Minibinder variants against the toxin HicA

Target, the toxin HicA from Bacillota: MGRDEKLYEKIKNNPKSVTFEEIDRLLVNVAGFTKRNGSRASHFFYKHEKLKDINGFVNIPYAKPIKSIYIKKAIKAFEEVMGL

Starting design, a 93-residue minibinder: SGYKAVAYEFLARFTGSVEDSMRDIDSLVRVLRKRGFTPRESISGVPIYFEISIFALEDMGVSKKELDKLYDHYDRVMAELEREAEAEEAAAQ

Computed backbone of the complex, before any changes:
Amino acid sequence: MGRDEKLYEKIKNNPKSVTFEEIDRLLVNVAGFTKRNGSRASHFFYKHEKLKDINGFVNIPYAKPIKSIYIKKAIKAFEEVMGL
Amino acid sequence: SGYKAVAYEFLARFTGSVEDSMRDIDSLVRVLRKRGFTPRESISGVPIYFEISIFALEDMGVSKKELDKLYDHYDRVMAELEREAEAEEAAAQ
């Protein structure tokens, strides 16, 4: 099936044009991260038990679009979780 | 890699105050730079200290108004590191 793979490839190849909904779906629905909203409502923290080191949380500040530096970090975490 | 060891050193010193958390973020960035980490590597190392500071301060009942100072500081640090990383990319072309 290609939907999840297409989402990943879209985000990886276009990190400057990523919506919050797209990266949230990739992390939560595809990779199984759990999400927590910070005390500042625009900040979301994603955790996965496979990430055991100091990068155990991925912080995504909500924006339109999300700054690519956060997307690139989230993709690295996604790849580690998925064994890519 | 090596930035993880630096970040663990800072986590061991966490004091649980907003002001100390902001100062320790600045110190972490400076130490990462002196140990040769790129701006992107510094960005990778900084978020865990921020996350731990936020969680501990929330658990201590620190007001949203005070926590907003920490969020603002973190956002400024990350924006500066991002600008430096973009400048490195441009210089490498």

The site on HicA comprised strand residues H43, F45 and N59, helix residues I69, Y70, K72 and K73, and loop residues including R36 through R40, D53, N55, F57 and K67. The binder faced it mainly with its third and fourth helices. Every structure and binding outcome described here was predicted by computation, and none was measured. Each step made one replacement in the best design so far, called the incumbent, and was judged against it.

Step 1 made the replacement F55->E in binder helix 3, where the phenylalanine had rested against target R36, F45 and F57. The modelled interaction got much weaker, and the variant could not be placed reliably on the target. The likely reason was that a carboxylate is costly to bury against aromatic rings, even with an arginine nearby.

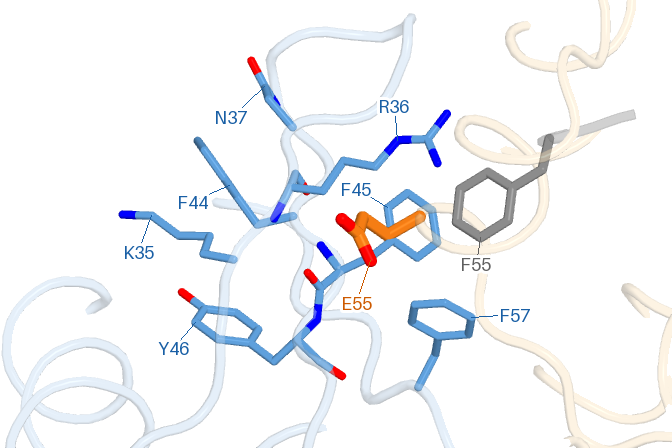
F55->E laid onto the earlier design's pose, with the old side chain gray, the new one orange and target residues, including R36, F45 and F57, blue. Throughout, dashed lines are the polar contacts of just the one model drawn; the text goes by what most predictions agree on, which may be fewer bonds.

Step 2 tried D72->L in helix 4, at an aspartate that had formed a salt bridge with target R40. The predicted effect was strongly negative. No dependable binding mode emerged, probably because leucine offers neither charge nor hydrogen bonds to an arginine.

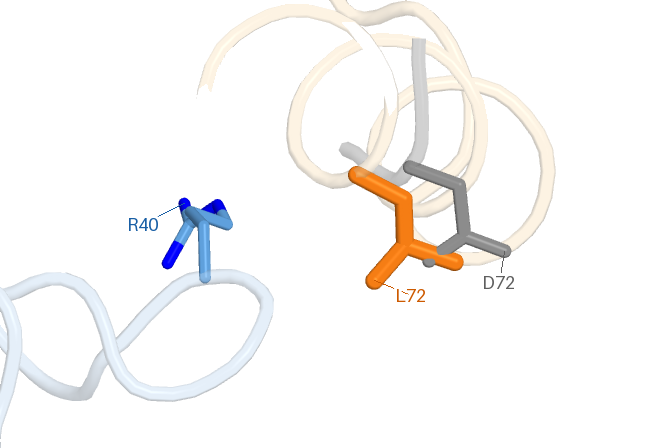
D72->L beside target R40.

In step 3, D75->H replaced a helix 4 aspartate that had paired with target R40 and hydrogen-bonded to target H43. The variant underperformed badly in silico, and its position on HicA was uncertain. Histidine can form hydrogen bonds, but it is bulkier and lacks the negative charge that presumably helped hold the arginine. The starting design remained the incumbent.

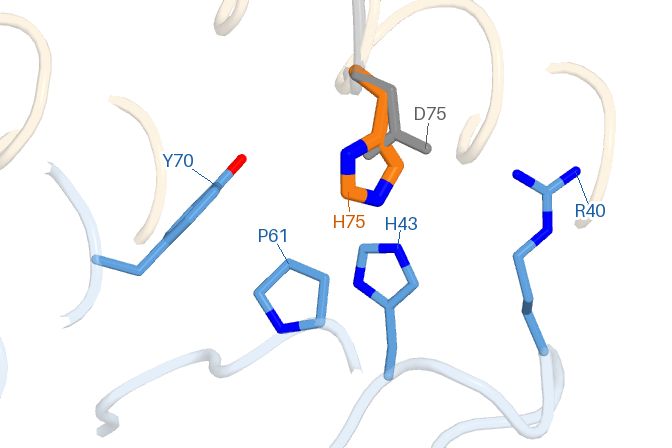
D75->H laid onto the earlier design's pose, near target R40, H43, P61 and Y70.

Step 4 introduced P47->Q in helix 3, where the proline had made no consistent contact with HicA. The modelled interface improved greatly, and the variant became the incumbent. The glutamine hydrogen-bonded to the backbone of target N59 and lay against target N59 and Y70. The binder also shifted: its S44 gained a hydrogen bond to target K73 and its F55 reached target N37 and G38, while its E58 lost its bonds to target R36 and S39. Both the new contacts and the removal of a helix-distorting proline may have contributed.

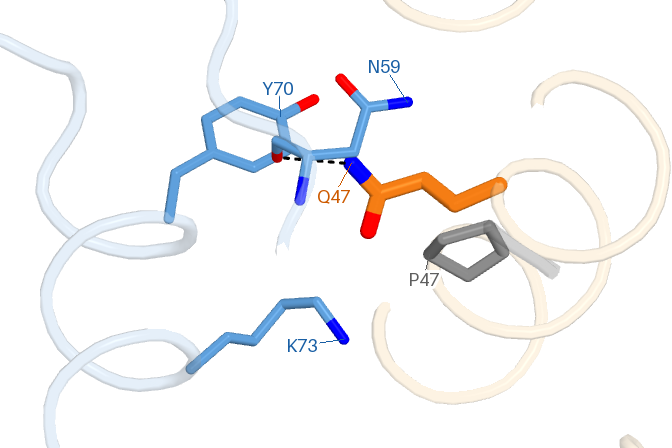
P47->Q with target N59, Y70 and K73.

Step 5 applied S44->D to the helix 3 serine that now hydrogen-bonded to target K73. By the model, this variant was far less likely to bind. The aspartate found no steady partner, and target K73 paired with binder E51 instead. Binder Q47 lost its hold on target N59, and binder E51 left target F45, suggesting that the added charge had rearranged the neighboring contacts unfavorably.

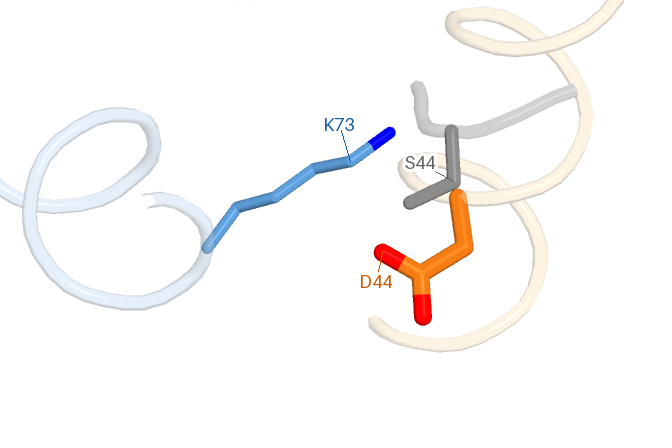
S44->D beside target K73.

Step 6, Y74->L, changed a helix 4 tyrosine that had hydrogen-bonded to target N59. The modelled interface deteriorated sharply, leaving no trustworthy arrangement of the complex. Leucine is shorter and has no hydroxyl, so the loss of that polar link was a plausible cause.

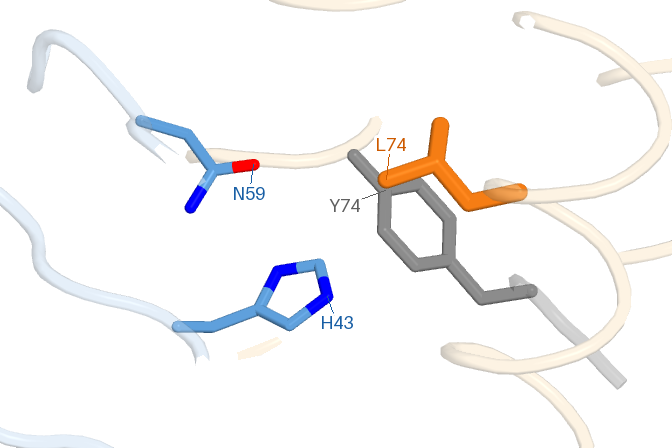
Y74->L with target H43 and N59.

Step 7 reversed a charge in binder helix 3 with R40->E, where the arginine had leaned on target I69. The modelled interaction got stronger, and the replacement was carried forward with P47->Q. The glutamate kept the contact with target I69 and added a salt bridge and a backbone hydrogen bond to target K73. Binder I43 also met target Y70, and binder E51 met target N59. An acid probably suited this lysine-bearing target helix better than another positive charge did.

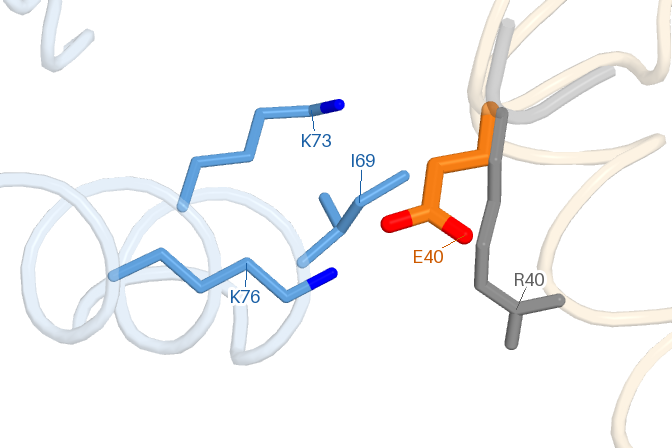
Binder R40->E with target I69, K73 and K76.

In step 8, Y71->K replaced a helix 4 tyrosine that had lain against target R40 and H43. The predicted effect was negative and large, with no reliable placement of the binder. Lysine presumably removed a flat packing surface while bringing a like charge close to the target arginine.

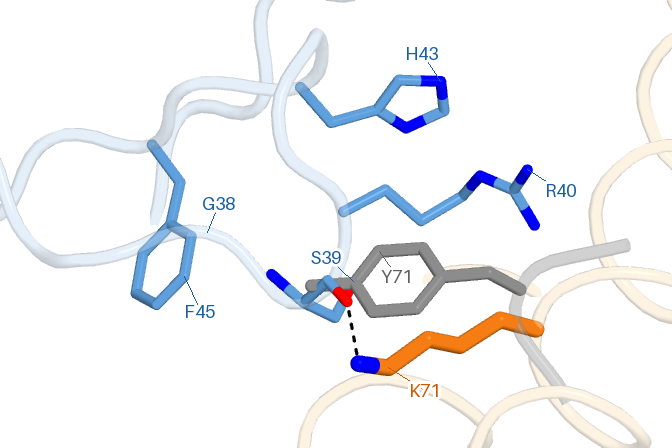
Y71->K among target G38, S39, R40, H43 and F45.

Step 9 tested M78->W in helix 4, where methionine had packed against target Y70. The variant was much less likely to bind, by the model. No well-defined complex was available to explain this, although a rigid indole may have been too large for the space that the flexible methionine filled.

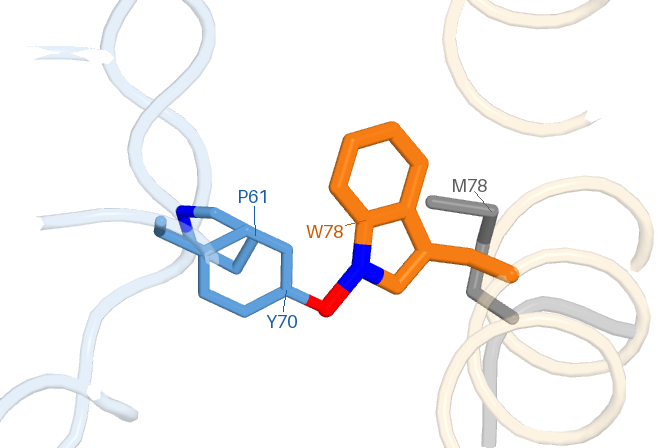
M78->W with target P61 and Y70.

Step 10 made F50->L in helix 3, at a ring that had touched target F45. The variant performed about the same in silico, and the incumbent stayed. Leucine only grazed target F45. Among other changes, binder Y8 gained a hydrogen bond to target D53 as binder K4 lost its salt bridge there. The ring's contact seemed either modest in value or easily offset.

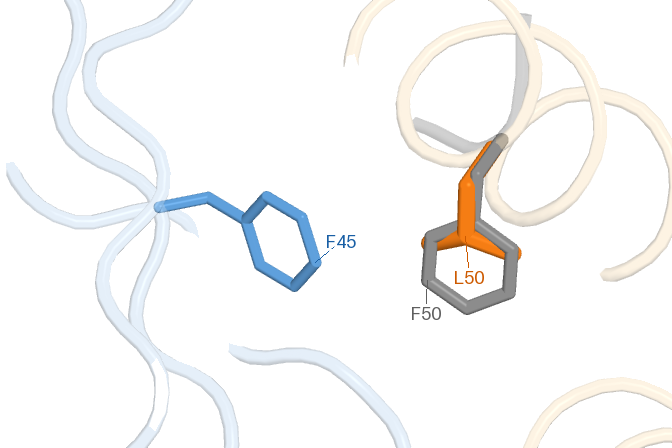
F50->L beside target F45.

Step 11, E51->T, shortened a helix 3 side chain that had sat against target F45, F57 and N59. The predicted effect was positive, and the variant became the incumbent. Threonine kept the contacts with both rings and hydrogen-bonded to target N59. Elsewhere, binder Y8 took over from K4 at target D53, and binder F55 lost touch with target N37. A small, neutral side chain with a methyl and a hydroxyl likely matched this partly aromatic, partly polar patch better than a carboxylate.

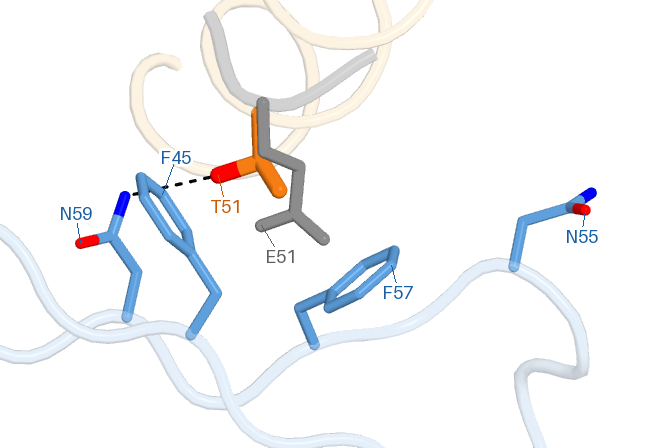
E51->T with target F45, N55, F57 and N59.

Step 12 introduced A85->R in helix 4, where alanine had scarcely reached target I69. The modelled interaction got far weaker. The arginine did pack against target I69, but binder E89 lost its salt bridge to target K72, and binder I43 moved from target K73 to I69. Positive charge near those lysines may have cost more than the extra packing returned.

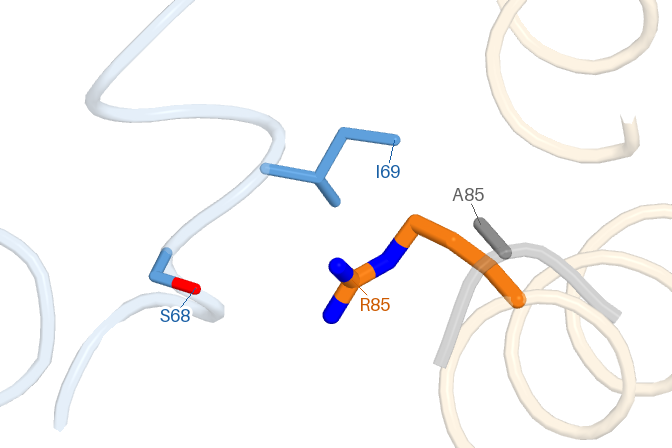
A85->R with target S68 and I69.

Step 13 returned to the binder methionine lying against target Y70, this time with M78->F. The variant underperformed by a wide margin in silico. Phenylalanine made only glancing contact with the tyrosine. Together with the tryptophan result, this suggested that the position suited a slim, flexible chain better than a ring.

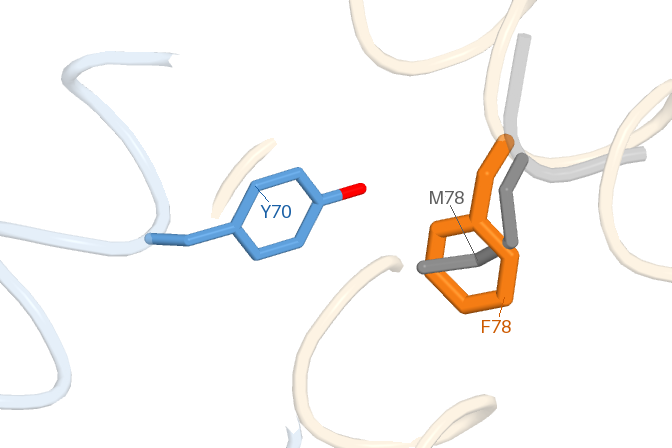
M78->F beside target Y70.

In step 14, I43->K replaced a helix 3 isoleucine that had rested on target Y70 and K73. The modelled interface deteriorated greatly. Lysine merely brushed target I69, binder E40 lost its contacts with target I69 and K73, and binder T51 lost its hydrogen bond to target N59. Poorer nonpolar packing was a likely cause, perhaps compounded by repulsion from target K73.

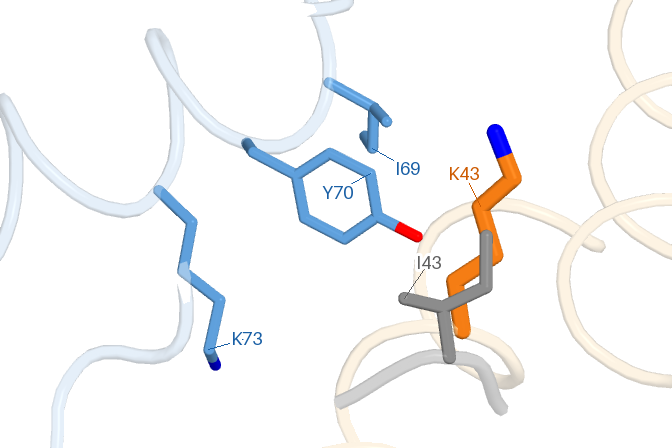
I43->K with target I69, Y70 and K73.

Step 15 repeated S44->D on an incumbent that now carried E40 and T51, its serine still hydrogen-bonded to target K73. The predicted effect was roughly neutral, and serine was retained. This time the aspartate formed a salt bridge with target K73, while binder E40 and I43 lost contacts with that lysine, apparently an even trade. The contrast with step 5 suggested that the effect of this replacement depended on its neighbors.

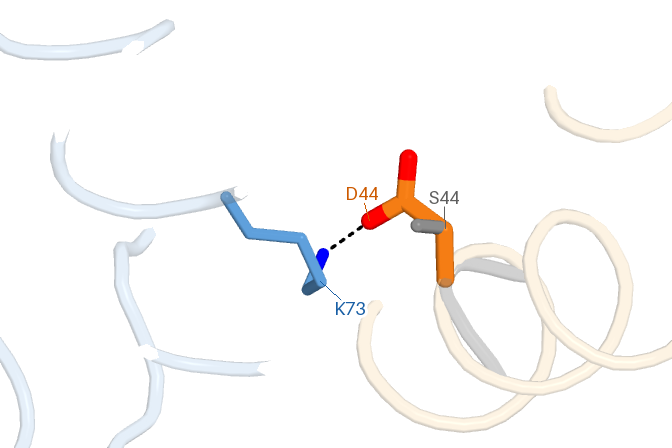
S44->D and target K73.

Step 16 tried I43->E at the binder isoleucine that had contacted target Y70 and K73. By the model, the variant was far less likely to bind. Glutamate formed a salt bridge with target K73 and touched target I69, but binder E40 parted from target I69, binder Q47 left target Y70, and binder T51 lost its hydrogen bond to target N59. Since either charge fared poorly, the position probably depended on nonpolar packing.

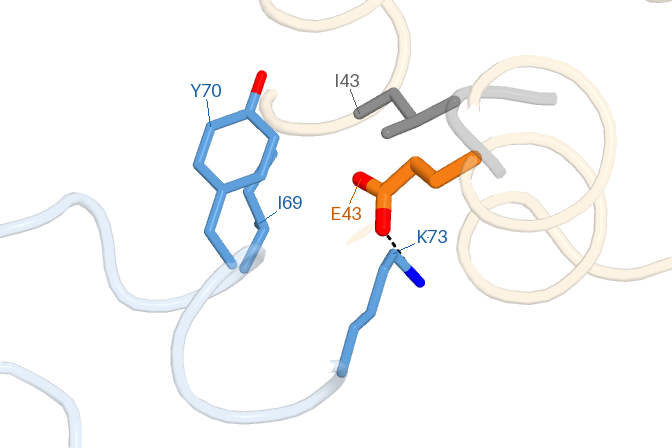
I43->E with target I69, Y70 and K73.

Step 17 made Y8->R in helix 1, where tyrosine had touched and hydrogen-bonded to target D53. The modelled interaction was about as strong as before, and the incumbent stayed. The arginine formed a salt bridge with target D53 and lay against target I54, while binder K4 and L11 gained contacts along the same stretch. This part of the target seemed to accept either kind of polar partner.

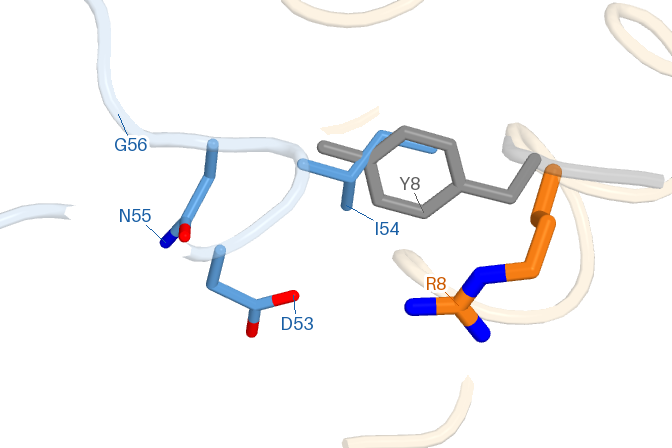
Y8->R with target D53, I54, N55 and G56.

The best design overall carried R40->E/P47->Q/E51->T and far outperformed the start in silico, with a confidently predicted interface. Its sequence was: SGYKAVAYEFLARFTGSVEDSMRDIDSLVRVLRKRGFTPEESISGVQIYFTISIFALEDMGVSKKELDKLYDHYDRVMAELEREAEAEEAAAQ

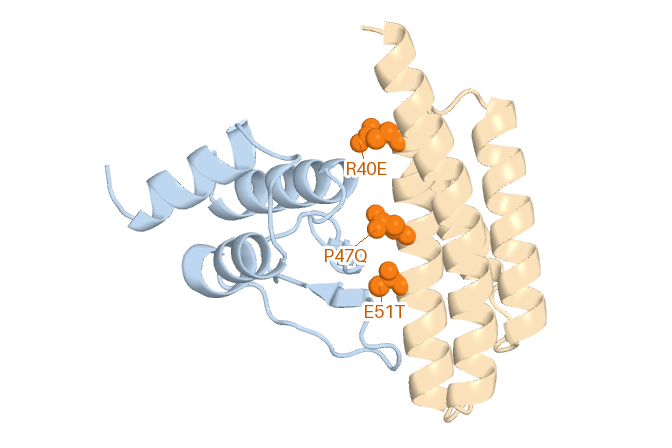
The whole final complex, with HicA pale blue, the binder pale orange and the side chains from R40->E/P47->Q/E51->T as orange spheres.

Taken together, the predictions favored a binder that met HicA's basic residues with acids and its aromatic residues with uncharged packing. On binder helix 4, this meant D68, D72 and D75 around target R40, an aromatic Y71 against target R40 and H43, a hydrogen-bonding Y74 at target N59, and a flexible M78 on target Y70. On binder helix 3, it meant an aromatic F55 and a small, neutral T51 over target F45 and F57, with Q47 reaching the backbone of target N59. An acidic E40 and a nonpolar I43 on that binder helix faced the target helix bearing I69, Y70 and K73. Binder positions 8 and 50 each tolerated the alternative tried, whereas aspartate at 44 depended on context. The predictions disfavored charge at binder position 43, an acid at 55, proline at 47, aromatic rings at 78, positive charge at 40, 71 or 85, and removal of the acids at 72 and 75 or the tyrosine at 74.